# Designing a minibinder against primosomal replication protein N

The binder covers two stretches of primosomal replication protein N. One runs from a pair of arginines through a largely nonpolar segment containing leucine, proline, alanine and valine. The other is a polar loop rich in arginine and lysine.

Target sequence: MGQNQLLLSGQLVELEPRRLTPAGVPVVAGILRHESRQLESGLDRDVLCEVPVVAVGDMAKMLEIVKPGTKIVVNGFVAARNKRSRTLVLHIQTLSILEGNENGFQTETS

Starting binder, 76 residues: MREFTLYDGGTATEVEEDDEYYYLEARNADDPDNPDTIRRVKFLKEDGYSPSDGWYYTADAEPDENGYYELKPDLD

Predicted complex (target, then binder):
């Protein structure tokens, strides 16, 4: 009954080639670059980080066709990279393209 | 013959072993009776992980010259 949900927006800056699980399920990994301002103890601070993400199965098929550089919002859960690692990876359960990404780019053109 | 339940719901059966590798046949959980879903996989004994670790072992999309998908761990 543990809670493990992470909502994160960012720019998909890297995508690795498709890999397969032992049973042949597609796995696509990448890097989500996140930027925001956050309120912490009454003070605004800039947050900049790159978060490893992974998608499996049907979600892998969706992620692999997203062009690098696209701004997206993901929801998913965090898990260790492996049983011995303290490095976390965000496993994507849902993915949306940020509308402002396309509109902002095309609106900016004269 | 040993069987492992994979994280993705599939099964893997150990079929062979040499000095360097474990060799297994992995079956997809979605279509377990279809022999065309069987994948021949191998992994190095020195990596210290088992096929049941699932998401920590992945392979390139193409098999080696002998038809085996080599599983590699995602280590720090």
């Amino acid at each position: 009954m543990g809670q493990n949900q992470l909502l994160l927006s960012g720019q998909l800056v890297e995508l690795e080639p498709r890999r397969l699980t032992p049973a042949g399920v597609p796995v696509v990994a990448g890097i989500l670059r996140h930027e925001s301002r956050q309120l912490e103890s009454g003070l605004d601070r800039d947050v900049l980080c790159e978060v490893p993400v992974v998608a499996v199965g049907d979600m892998a098929k969706m992620l692999e066709i997203v062009k690098p550089g696209t701004k997206i919002v993901v929801n998913g859960f965090v898990a260790a990279r492996n049983k011995r690692s303290r490095t976390l990876v965000l496993h994507i359960q849902t993915l949306s393209i940020l509308e402002g990404n396309e509109n902002g780019f095309q609106t900016e053109t004269s | 013959m040993r069987e492992f339940t994979l994280y993705d719901g599939g099964t893997a059966t150990e079929v062979e072993e040499d000095d360097e590798y474990y060799y297994l046949e992995a079956r997809n959980a979605d279509d377990p009776d279809n022999p065309d879903t069987i994948r021949r996989v191998k992994f190095l004994k020195e990596d210290g992980y088992s096929p049941s670790d699932g998401w920590y072992y992945t392979a390139d999309a193409e098999p080696d010259e002998n038809g085996y998908y080599e599983l590699k761990p995602d280590l720090d």

All structures and effects on binding described here are computed, and none is measured. Each mutant is made from, and compared with, the best design so far, called the reference. Mutations are always in the binder. The first reference is the starting design, which has no reliably predicted placement on the target.

## S52D

S52D ranks higher than the start and becomes the reference. The binder now has a defined placement, although its new loop aspartate makes no lasting target contact. Added negative charge may suit this basic surface, but no direct interaction explains the gain.

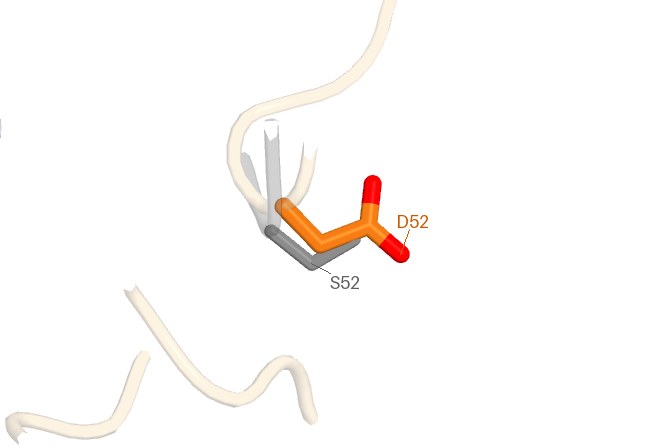
S52D, with no target residue near enough to draw; close-ups show the old side chain in gray, the new in orange and target residues in blue. Dashes in these pictures mark polar contacts in a single prediction; some don't hold up in repeat predictions, and the text doesn't count them.

## L6I

With L6I, computed binding goes down, so leucine stays. In the reference, this first-strand residue rests against target P22, whereas the mutant cannot be placed reliably. Isoleucine branches closer to the backbone and may fit this spot less well.

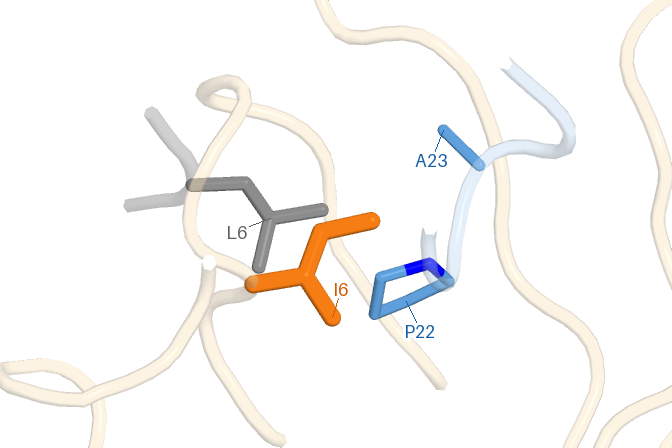
L6I beside target P22 and A23.

## L75E

L75E ranks about level with the reference and is not kept. The loop leucine grazes target R81 and N82, and the glutamate only grazes R81, forming no salt bridge. The binder shifts, bringing its L6 and A26 against target A23 while its R39 leaves target G24 and its W55 leaves target H91. These changes may offset one another.

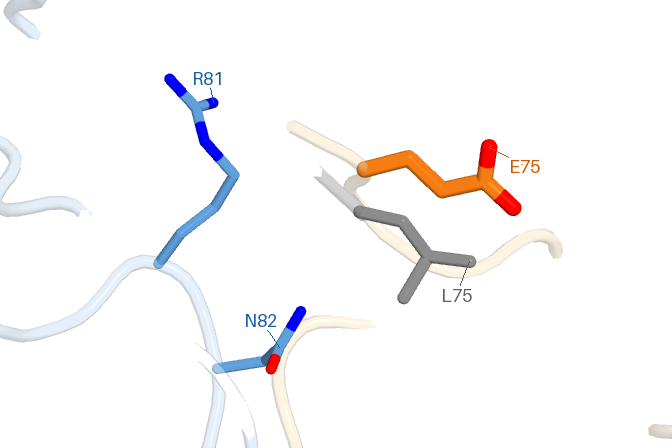
L75E near target R81 and N82.

## Y49I/T58W

Y49I/T58W leaves computed binding about where it is, and the reference stands. Either side chain at binder position 49 lies against target R84. In the fifth strand, binder T58 hydrogen-bonds to target R19 and contacts R19, L20 and V27. Tryptophan loses those hydrogen bonds and leans on target P17 and R19. The binder also shifts, and its D52 replaces D53 in a salt bridge with target K83.

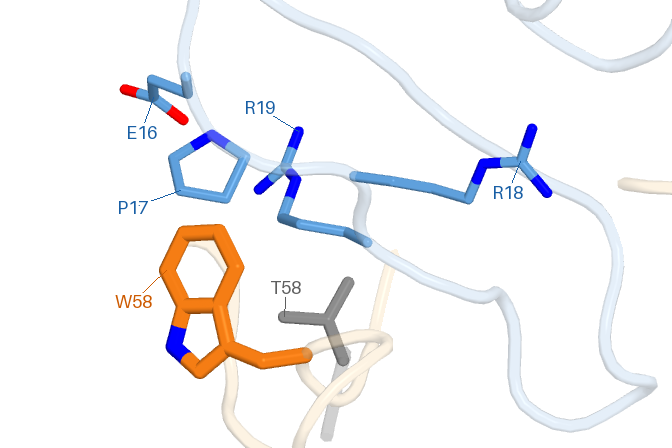
T58W with target E16, P17, R18 and R19, the old binder overlaid on the new pose.

## A26I/D74H

The pair A26I/D74H is computed to be unfavorable and is dropped. In the reference, binder A26 touches target P22, while binder D74 forms a salt bridge with target R81 and a backbone hydrogen bond to N82. The mutant has no dependable placement. Crowding near the proline or loss of the acid could be responsible.

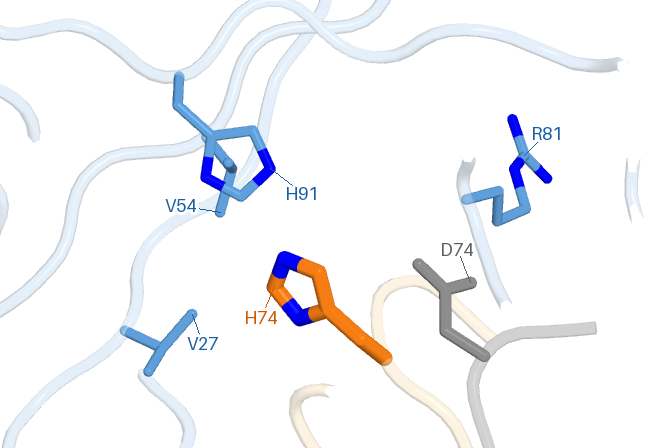
D74H with target V27, V54, R81 and H91.

## A26F/D76T

A26F/D76T ranks lower, leaving the reference unchanged. The binder's position again becomes uncertain. A large ring replaces the methyl group beside target P22, and threonine replaces an aspartate that pairs with target R81 and hydrogen-bonds to S85 and T87. The two effects cannot be separated.

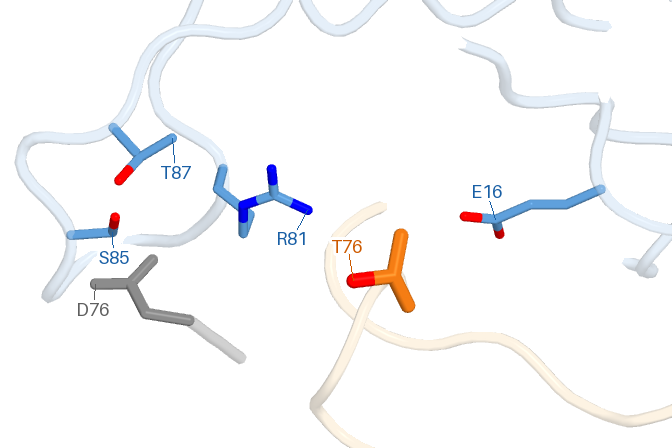
D76T overlaid on the earlier pose, with target E16, R81, S85 and T87.

## Y69F/D76Q

Computed binding goes down for Y69F/D76Q, and neither mutation is kept. Binder Y69, which lies against target L20, loses its hydroxyl, while position 76 loses the charge that pairs with target R81. No reliable complex emerges to show which change matters.

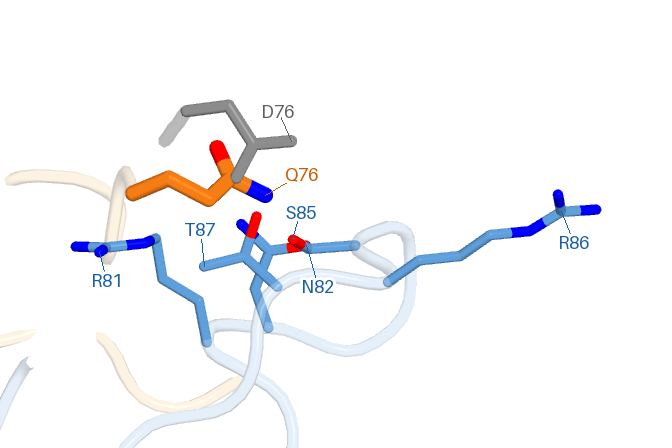
D76Q overlaid on the earlier pose, with target R81, N82, S85, R86 and T87.

## G54N/T58P

G54N/T58P is computed to be favorable, and both mutations join the reference. Binder N54 brushes target A80 and R81, where glycine has no stable contact. Proline gives up threonine's hydrogen bonds to target R19 and only skims R18 and R19. As the binder moves, its A26 meets target A23, and its S50 and D52 engage target K83, replacing the salt bridge from D53. The gain may come from this repositioning more than from either new side chain's own contacts.

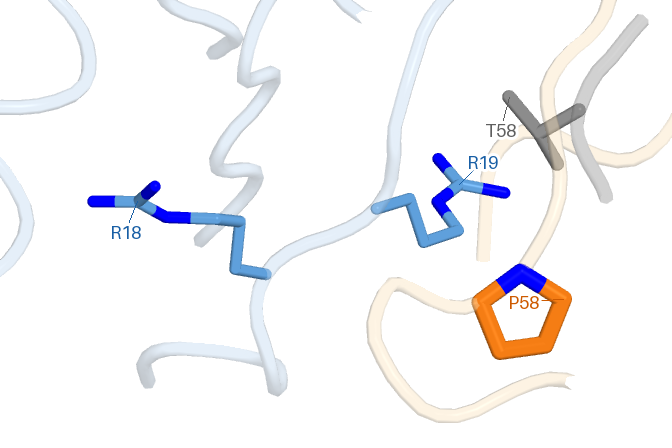
T58P with target R18 and R19, the old binder overlaid on the new pose.

## N28S/L71P

N28S/L71P ranks far higher and becomes the reference. Both loop positions actually lose contact: residue 28 still grazes target A23 but no longer V25, and residue 71 leaves target P22. Elsewhere, binder F43 settles against target P22, binder D53 meets target N82, and binder Y57 hydrogen-bonds to the backbone of target T21. The benefit therefore seems indirect, and neither mutation can be credited alone.

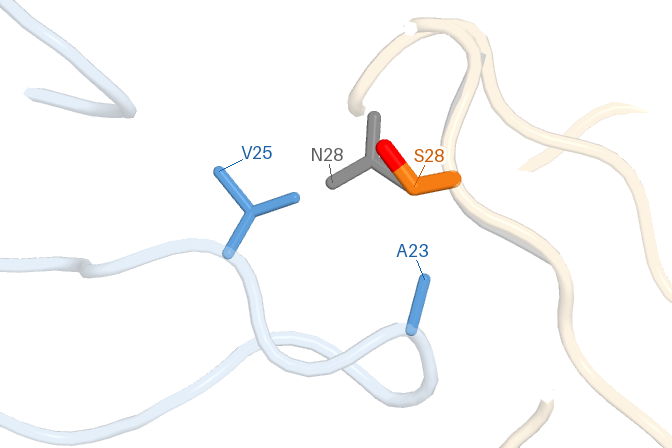
N28S near target A23 and V25.

## L75V/D76S

Computed binding goes down sharply with L75V/D76S, which is discarded. The mutant cannot be positioned with confidence. Binder L75 is only marginally in contact, so disturbing the links from binder D76 to target R81, S85 and T87 is a plausible cause, though valine may contribute.

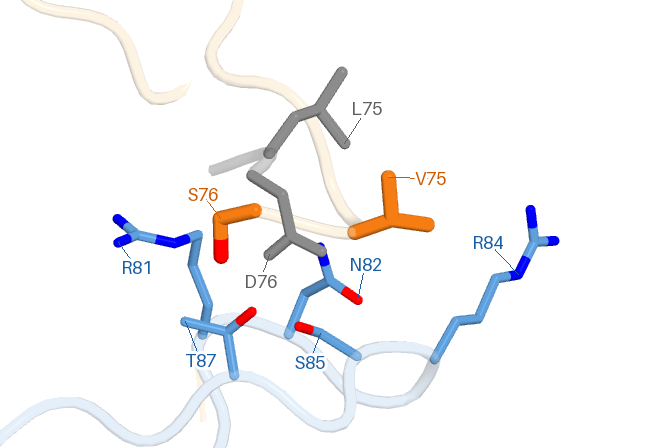
L75V/D76S overlaid on the earlier pose, with target R81, N82, R84, S85 and T87.

## D47P/P58A

The D47P/P58A mutant ranks lower and is set aside. Binder position 47 keeps its backbone hydrogen bond to target R84, and position 58 still skims target R19 and L20, though no longer R18. These local contacts explain little. The lost negative charge may matter, as may a lost hydrogen bond from binder Y7 to target H91.

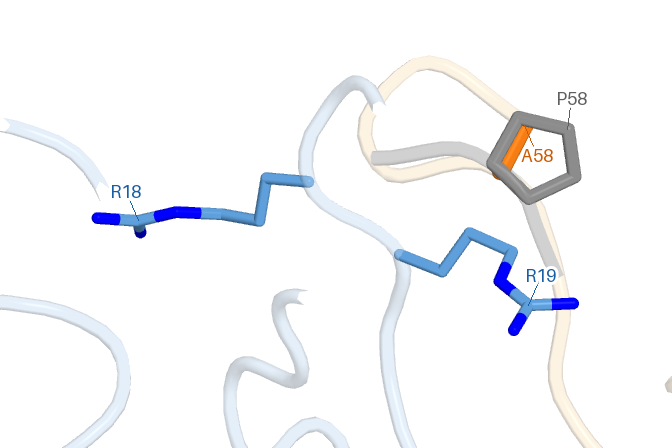
P58A beside target R18 and R19.

## Y56E/Y57V

Y56E/Y57V is computed to be strongly unfavorable, so both tyrosines stay. Together these fifth-strand rings cover target R19 through P22, plus V27. Glutamate gains a salt bridge with target R19 but loses L20 and T21. Valine keeps the backbone pairing and packing with target L20 but loses the packing and hydrogen bonds at T21 and P22. Binder Y7 also leaves target H91. The new charge pair apparently cannot make up for so much lost coverage.

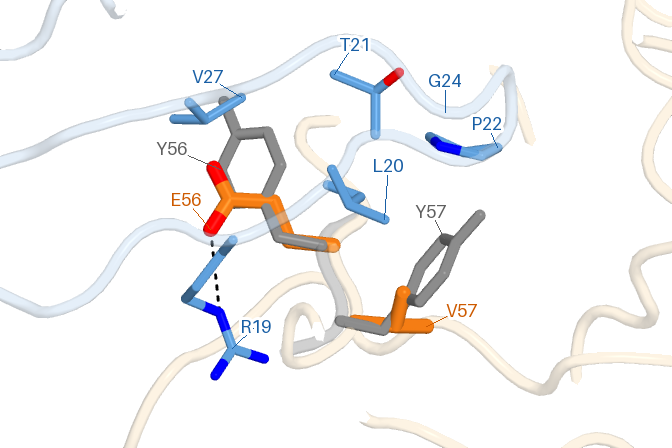
Y56E/Y57V with target R19, L20, T21, P22, G24 and V27.

## R39H/F43R

R39H/F43R ranks lower and is not carried forward. In the fourth strand, histidine keeps arginine's contacts with target A23 and G24 and adds a hydrogen bond to the A23 backbone. Binder R43, however, loses phenylalanine's contact with target P22, and binder Y57 also lets go of that proline. Uncovering this nonpolar ring may explain the decline.

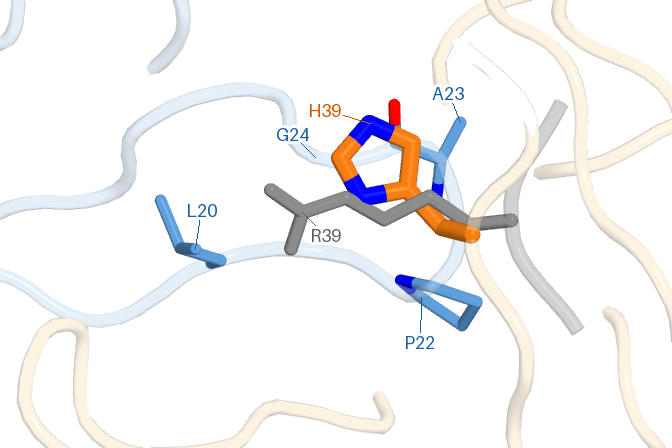
R39H with target L20, P22, A23 and G24.

## L6Y/Y57S

Computed binding is essentially unchanged by L6Y/Y57S, and the reference holds. Serine preserves only the backbone pairing with target L20. Meanwhile, binder Y6 lies against target P22, which leucine only grazes in this reference, and binder R39 gains a hydrogen bond to that proline's backbone. These contacts may compensate for the missing ring at binder position 57.

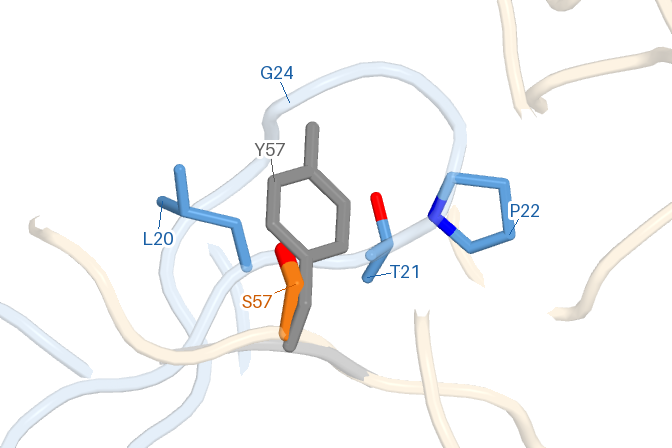
Y57S with target L20, T21, P22 and G24.

## D74E/D76N

D74E/D76N ranks alongside the reference and is not adopted. Binder E74 retains the salt bridge to target R19 and the backbone hydrogen bond to N82, while binder N76 simply rests against target S85. Both salt bridges to target R81 disappear, as do the hydrogen bonds to S85 and T87. Charge loss at binder position 76 is thus unlikely to explain the earlier declines by itself.

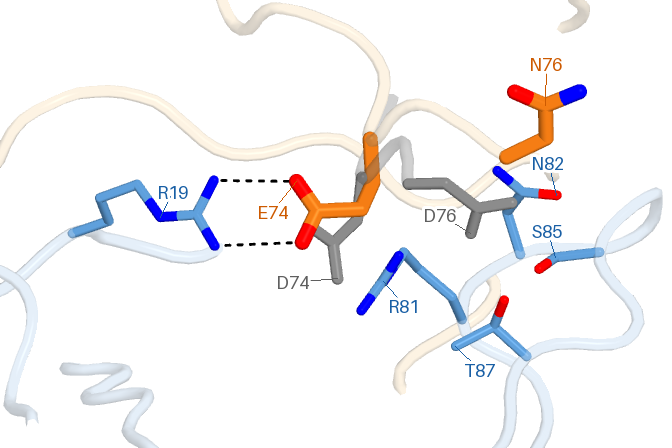
D74E/D76N with target R19, R81, N82, S85 and T87.

## G48Q/Y56F

G48Q/Y56F is computed to be neutral, so the reference remains. Binder Q48 makes the same backbone hydrogen bond to target R84 as glycine. Phenylalanine matches tyrosine's contacts with target R19, L20, T21 and V27, suggesting that the hydroxyl adds little here.

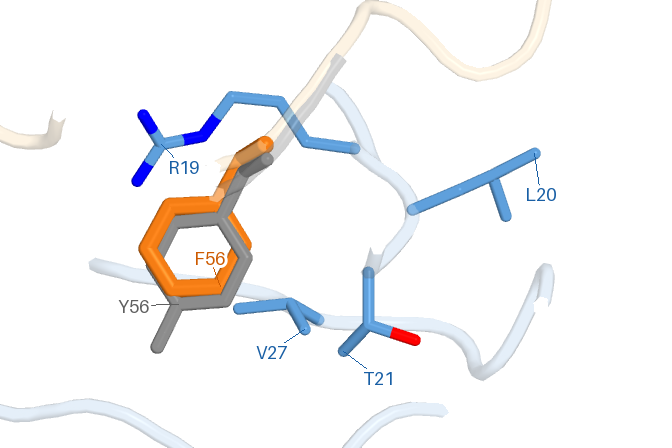
Y56F against target R19, L20, T21 and V27.

## F4Y/L75E

With F4Y/L75E, computed binding goes up, and both mutations are kept. Neither ring at binder position 4 contacts the target consistently, and glutamate, like leucine, only brushes target R81 and N82. The contacts do not explain the gain. L75E alone is neutral in an earlier reference, which hints at a role for F4Y, but the backgrounds differ.

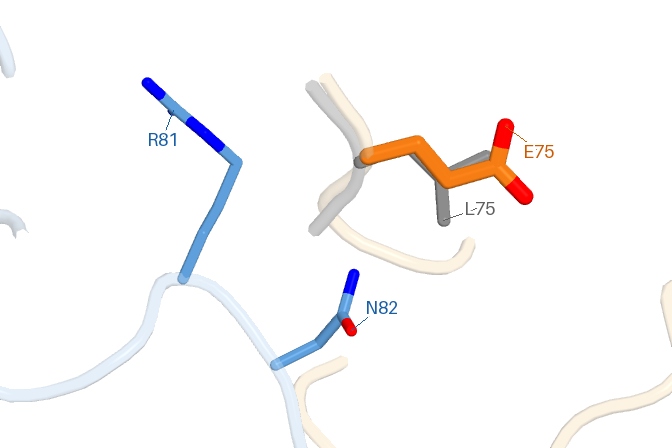
L75E beside target R81 and N82.

## The resulting design and what the target favors

The best design carries F4Y/N28S/S52D/G54N/T58P/L71P/L75E. It ranks far higher than the start and has a confidently predicted interface.

Final sequence: MREYTLYDGGTATEVEEDDEYYYLEARSADDPDNPDTIRRVKFLKEDGYSPDDNWYYPADAEPDENGYYEPKPDED

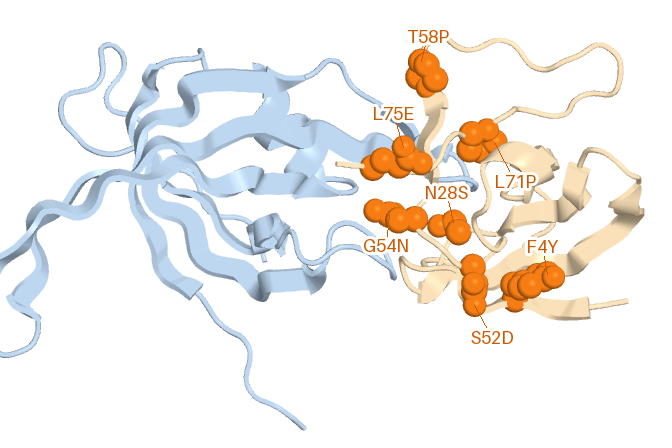
The final complex, with the target in pale blue, the binder in pale orange and side chains that differ from the start as orange spheres.

The predictions favor nonpolar cover around target P22, supplied by binder L6, A26, V41, F43 and Y57. Next to this cluster, binder Y57 and A59 pair backbone to backbone with target L20 and R18. An aromatic ring at binder position 56, either tyrosine or phenylalanine, suits target R19, T21 and V27.

At the target's basic residues, the predictions favor acidic and polar partners. Binder D52 pairs with target K83, binder D74 with target R19 and R81, and binder D76 with target R81, although D74E/D76N is tolerated. Binder D53 and N54 add hydrogen bonds to the target loop's backbone.

The predictions argue against isoleucine at binder position 6 and against removing both rings at 56 and 57. Less certainly, because the evidence comes from paired mutations, they also disfavor bulk at 26, arginine at 43, histidine at 74, and threonine, glutamine or serine at 76.